The binder covered a largely β-strand surface of the single-stranded DNA-binding protein from an Erysipelotrichia bacterium, where aliphatic and aromatic side chains lay among scattered charges. It was a 68-residue minibinder that met this surface with two helices and their connecting loop. All structures were computed, and the binding changes reflect a model's assessment of each interface, not measurements.

Target sequence: MISDIVVTGTLGKKINSYLRELIIENFNNLTAKKENFIIPIADWFKNENGKFHNLKEGTFVFIRGRIESEAEIGLYVVAETLEIYSYGHVSSM

Starting binder sequence: SREEQIRRLLRATARNFIRFMRRFRRNRHRYSRRDLRRIRRYVRDFLRTLRRFGDAELFAEVEAEAEQ

Predicted complex (target, then binder):
Amino acid sequence: MISDIVVTGTLGKKINSYLRELIIENFNNLTAKKENFIIPIADWFKNENGKFHNLKEGTFVFIRGRIESEAEIGLYVVAETLEIYSYGHVSSM
Amino acid sequence: SREEQIRRLLRATARNFIRFMRRFRRNRHRYSRRDLRRIRRYVRDFLRTLRRFGDAELFAEVEAEAEQ
Repeated sequence: MISDIVVTGTLGKKINSYLRELIIENFNNLTAKKENFIIPIADWFKNENGKFHNLKEGTFVFIRGRIESEAEIGLYVVAETLEIYSYGHVSSM
Repeated sequence: SREEQIRRLLRATARNFIRFMRRFRRNRHRYSRRDLRRIRRYVRDFLRTLRRFGDAELFAEVEAEAEQ
């Protein structure tokens, strides 16, 4: 477990009952093409009916949390605090 | 390896933060004083994360962008 990390990106599709894609947009200078880094993410409570799991696709988030690992999933982020960036404003959950 | 995957995550995140900080400066008039404090706190915390796990060049790049 790697604790106290900060990441940012956009929420993508649901992966399962508690995981979603976190999409971190990137640009590859070698190929001159946009490449996305994608990692699974859950909130702390891993609640299928929670606000985090049901946020709209494309929601841009700032996350402080930890990295956990599970055999079938690999590495994923657990959001301990999450703030939603909407155009011109920042709000927390 | 796990370490390599974490390093790739942090590198991708750093580039996203740099793009965000540039957009933030272009749109600074849209943010309240409270929003500015919250954004600055995230940048500081990301630099701390990057120092622990990122390379020195990436840390310096993000730090320089944050100082503008």

Each trial made swaps in the template, meaning the best binder up to that point.

In the L9I and R19H variant, the predicted hold on the target was essentially unchanged. Binder Leu9 had nestled among target Val7, Phe37, Ile39 and Ile67, whereas isoleucine kept only Phe37 and Ile39. His19 lost the arginine's hydrogen bond to the backbone of target Glu25. A new contact between binder Leu10 and target Ile5 may have compensated.

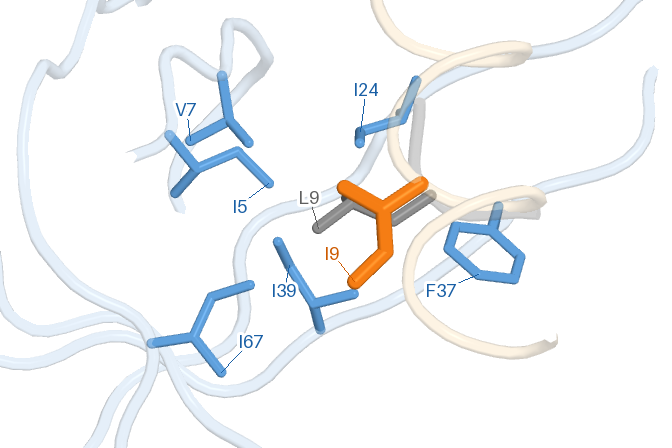
L9I beside target Val7, Phe37, Ile39 and Ile67, with the old side chain gray, the new one orange and target residues blue. Each close-up shows one of several predicted models, with close polar atoms joined by dashes; only those that persist from model to model count as bonds in the text.

The binder carrying D35L and Y42L underperformed the template in predicted binding. Leu35 gained contact with target Val90. Leu42 stayed against target Phe62 and Glu83, but lost the tyrosine's contacts with Val6 and Ile63 and its hydrogen bond to the Phe62 backbone. Either swap could have been responsible.

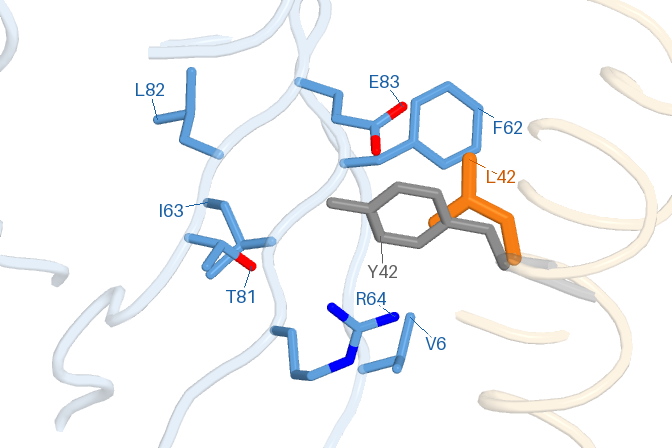
Y42L with target Val6, Phe62, Ile63 and Glu83.

The A12M and R52H variant was predicted to be a far worse binder than the template, and could not be placed reliably on the target. Binder Ala12 had sat against target Ile24 and Phe37, where methionine may have been too bulky. Binder Arg52 had formed a salt bridge with target Asp4 and hydrogen bonds to the Ser3 and Asp4 backbone, which the shorter, mostly neutral histidine would struggle to reproduce.

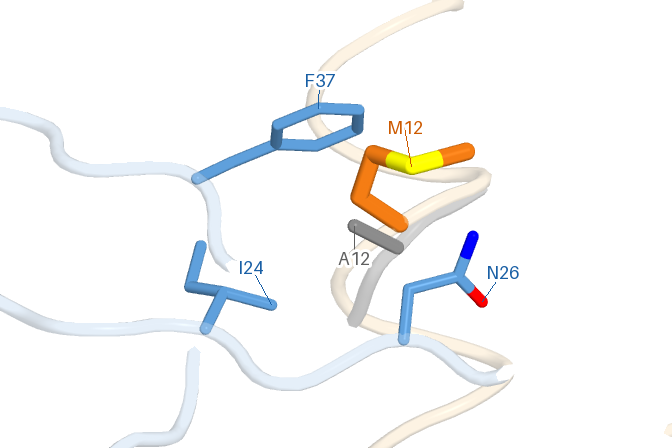
A12M near target Ile24, Asn26 and Phe37.

F20D with R52Q appeared to impair modelled binding. Binder Phe20 had rested on target Phe62 and Tyr85, while aspartate touched only Phe60, and Gln52 made no lasting contact. A carboxylate is costly to bury among aromatic rings, which offered a plausible explanation, although the loss of the arginine could also have contributed.

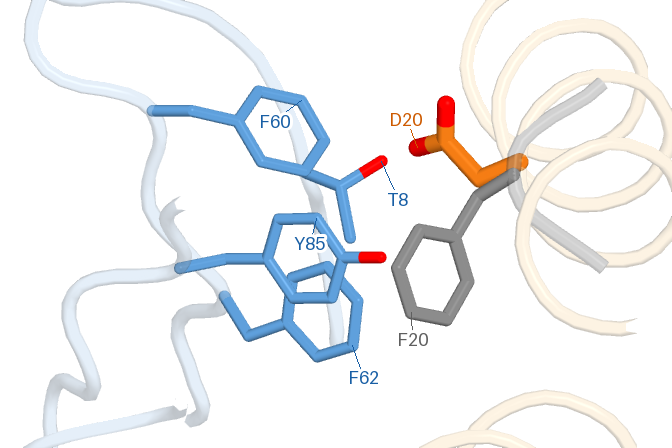
F20D among target Phe60, Phe62 and Tyr85.

With R15E and Y31K, the computed hold on the target stayed about the same. Binder residue 15 only grazed target Asn26 with either charge. In the loop, Lys31 exchanged the tyrosine's contacts with target Tyr85 and Gly88 for one with Val90. Binder Phe24 and Asp35 engaged Tyr85 instead, suggesting that other residues could cover for the tyrosine.

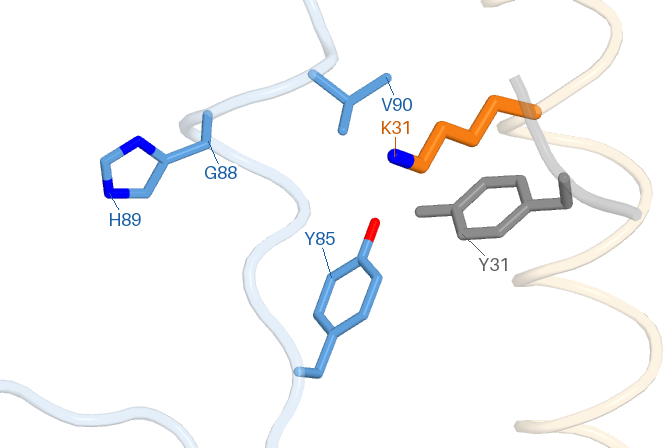
Y31K with target Tyr85, Gly88 and Val90.

A binder bearing Y31A and Y42S fell short of the template in predicted binding. Ala31 scarcely reached target Gly88. Ser42 still touched target Val6 and Phe62, but lost Ile63, Glu83 and the backbone hydrogen bond. Replacing both rings with small side chains may have left too little of this surface covered.

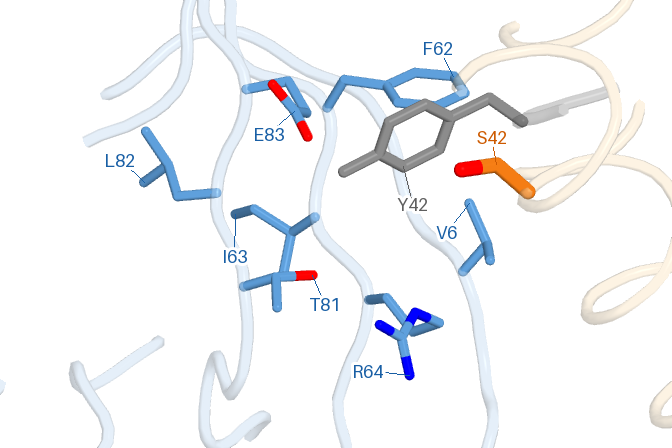
Y42S with target Val6, Phe62, Ile63 and Glu83.

The Q5L and D45E variant was a poorer predicted binder than the template. Leu5 kept the glutamine's contact with target Leu75 and added Phe37. However, Glu45 lost the salt bridge that aspartate had made with target Arg64. The charge was conserved, so the extra methylene may have misplaced the carboxylate, though its effect was not tested alone.

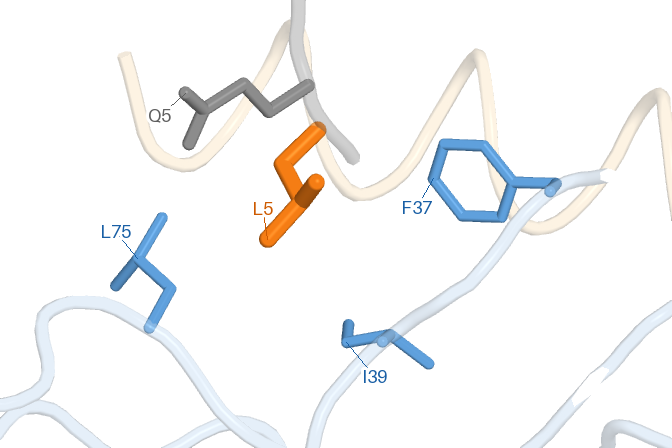
Q5L near target Phe37, Ile39 and Leu75.

R15N with R19N appeared to have little effect on computed binding. Asn15 formed a hydrogen bond with target Asn26, which the arginine had only brushed, while Asn19 gave up the bond to the target Glu25 backbone. Both arginines thus seemed dispensable, and the starting design remained the template.

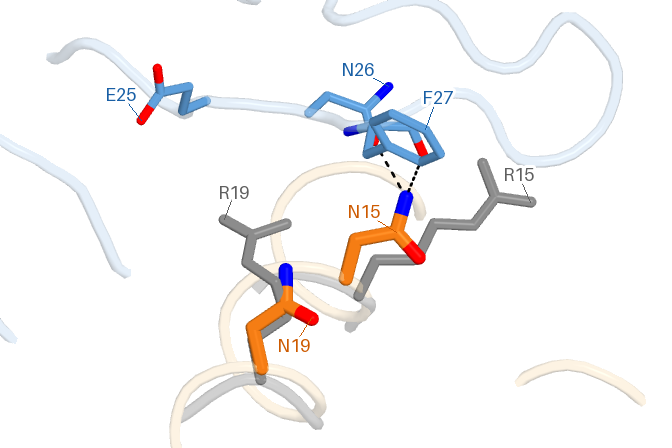
R15N and R19N beside target Glu25, Asn26 and Phe27.

In the I6V and N16A variant, the predicted hold on the target was stronger, and both swaps were carried forward. Binder Val6 kept the isoleucine's contacts with target Ile2 and Ile67. Binder Asn16 had touched target Thr8 and Ile24 and hydrogen-bonded to the Thr8 backbone, whereas alanine hardly reached either. The salt bridge from binder Arg52 to target Asp4 also disappeared. The contacts did not explain the gain, although alanine favors helices and might have let this one sit more comfortably.

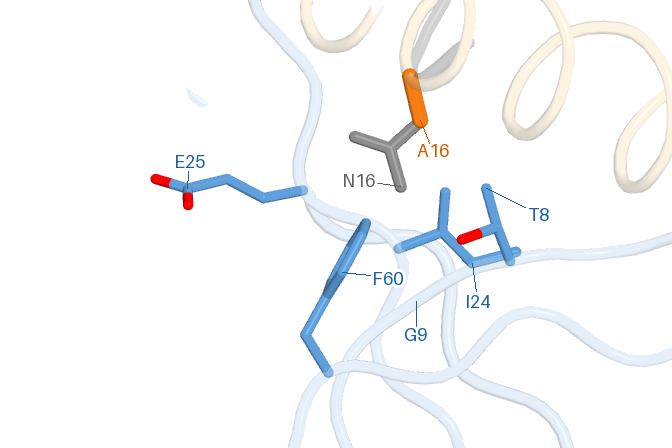
N16A with target Thr8, Ile24 and Glu25.

The binder carrying L9N and A12S fell far below the new template in predicted binding, and the model found no trustworthy placement for it. Leu9 and Ala12 had faced the hydrophobic patch around target Phe37. Burying an amide and a hydroxyl there would presumably have cost hydrogen bonds to water with little in return.

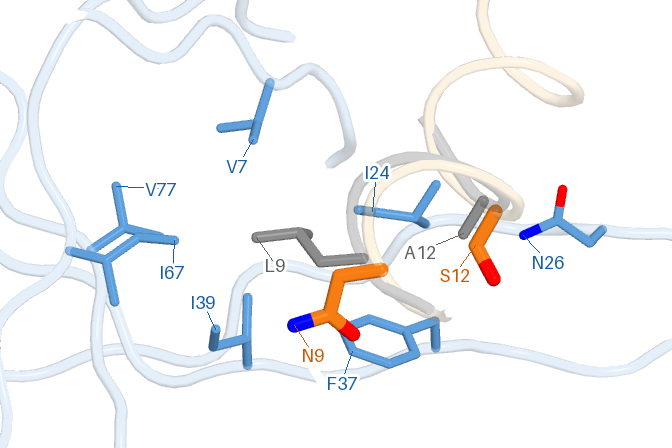
L9N and A12S, overlaid on the template's pose, with target Val7, Ile24, Phe37 and Ile39.

The Y42I and D55E variant was a better predicted binder and became the template. Ile42 retained target Phe62 and Glu83 but lost Ile63 and the backbone hydrogen bond, and binder residue 55 had no persistent contact in either form. Elsewhere, binder Val6, Leu10 and Phe17 gained target Leu75, Ile5 and Phe62, respectively. Leu42 had touched the same residues as Ile42 in a variant that fared worse, so side-chain shape, the accompanying swap or the changed template may have made the difference.

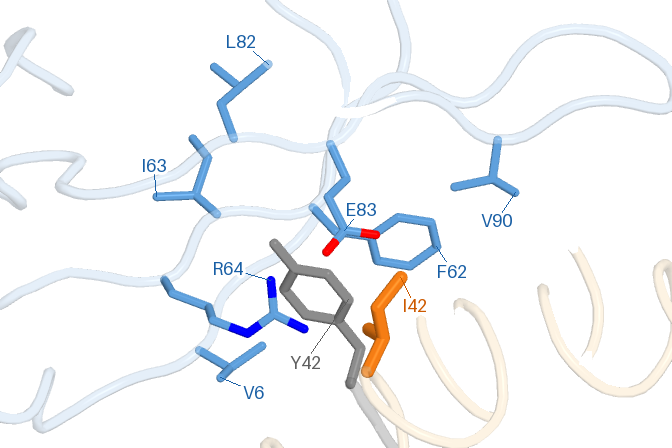
Y42I with target Phe62, Ile63 and Glu83.

Y31S with F53A appeared to improve modelled binding, and both were kept. Ser31 left target Tyr85 and hydrogen-bonded to the Gly88 backbone, while binder Phe24 took up Tyr85 and binder Asp35 bonded to target His89. Ala53 settled against target Ile2, whereas the phenylalanine had by then only skimmed Asp4 and Ile67. Smaller side chains may have allowed a closer fit at both sites, with serine supplying a hydroxyl that Ala31 had lacked.

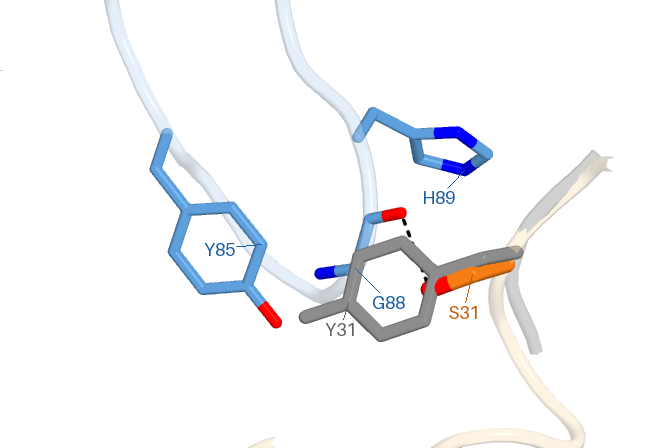
Y31S beside target Tyr85, Gly88 and His89.

With E3Q and R15K, the expected hold on the target was about equal to the template's. Gln3 largely withdrew from target Met1, which the glutamate had touched, and Lys15 lay against target Asn26 as the arginine had. Both positions seemed peripheral enough to accept similar polar side chains.

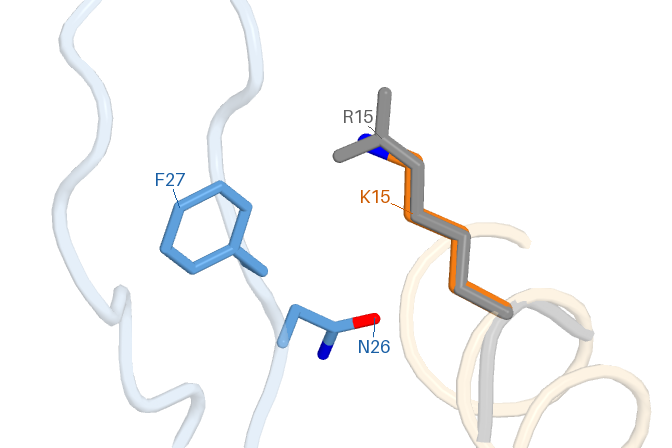
R15K with target Asn26 and Phe27.

A binder bearing T13M and F24Y greatly underperformed the template in predicted binding. Met13 still touched target Val7, but Tyr24 nearly lost the phenylalanine's contact with target Tyr85. Binder Val6 and Leu9 also lost target Ile67 and Ile5, respectively, although Leu9 picked up Ile67. The longer methionine may have displaced the first helix, or the added hydroxyl may have been unwelcome near Tyr85.

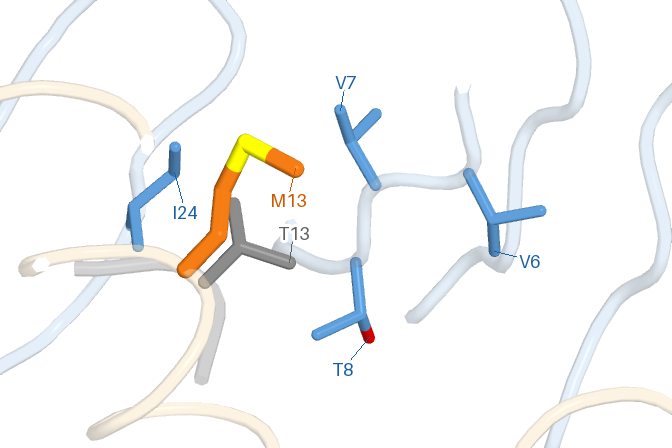
T13M near target Val6, Val7, Thr8 and Ile24.

The E3I and T49I variant was predicted to be about as good a binder as the template. Ile3 lost contact with target Met1, while Ile49 extended the threonine's contact with target Ile5 to Asp4 and Val6. The wider contact brought no net benefit, and neither swap was retained.

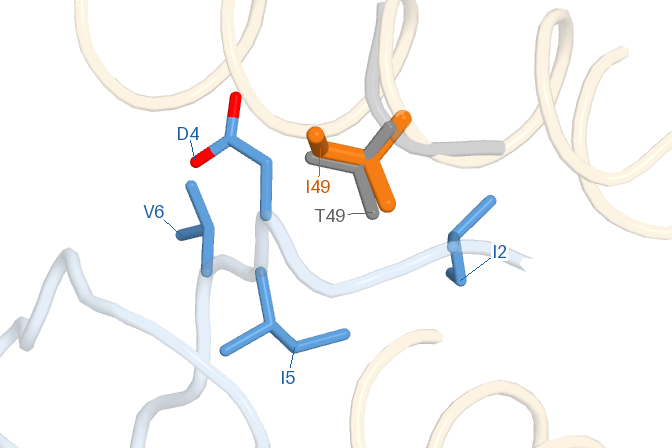
T49I with target Asp4, Ile5 and Val6.

L9I with F17Y appeared to impair computed binding severely. Ile9 kept target Phe37 and Ile39 but lost Ile5 and Val7. Tyr17 touched target Val6, Thr8 and Phe62, just as the phenylalanine had. Because L9I had been tolerated in the first trial, a buried tyrosine hydroxyl was the likelier cause, although the template had since changed.

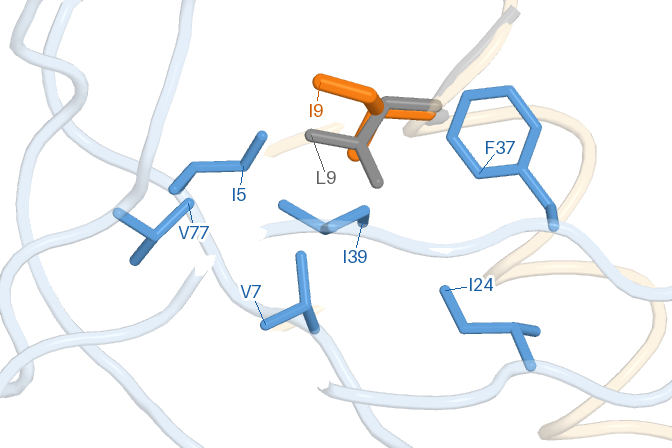
L9I among target Ile5, Val7, Phe37 and Ile39.

The best design overall carried I6V, N16A, Y31S, Y42I, F53A and D55E. It was predicted to bind far better than the starting design, and its interface was modelled with confidence.

Final binder sequence: SREEQVRRLLRATARAFIRFMRRFRRNRHRSSRRDLRRIRRIVRDFLRTLRRAGEAELFAEVEAEAEQ

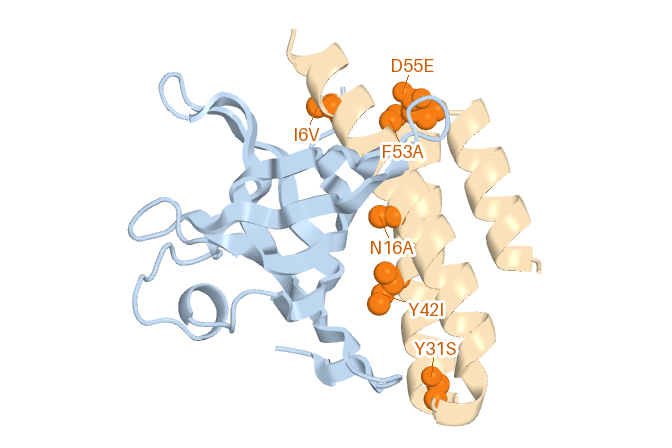
The whole final complex, with the target pale blue, the binder pale orange and side chains that differ from the start as orange spheres.

Because swaps came in pairs, preferences at single positions remained inferences. The predictions favored a closely fitted, mostly nonpolar first helix: leucine at binder position 9 against target Ile5, Val7, Phe37 and Ile39, flanked by compact residues at 6, 12, 13 and 16. They favored phenylalanines at binder positions 17, 20 and 24 over the surface formed by target Val6, Phe60, Phe62 and Tyr85. In the loop and second helix, they favored binder Ser31 and Asp35 for hydrogen bonds to target Gly88 and His89, Ile42 against target Phe62, Asp45 opposite target Arg64, and Ala53 beside target Ile2.

Binder positions 3, 15 and 19 tolerated variety. The changes to avoid, on these predictions, were added bulk at 12 or 13, new polar groups at 9, 12, 17, 20 or 24, and a longer acid at 45. Overall, the modelled target favored fitted hydrophobic side chains with polar bonds at the margins, and additional contacts alone did not ensure a gain.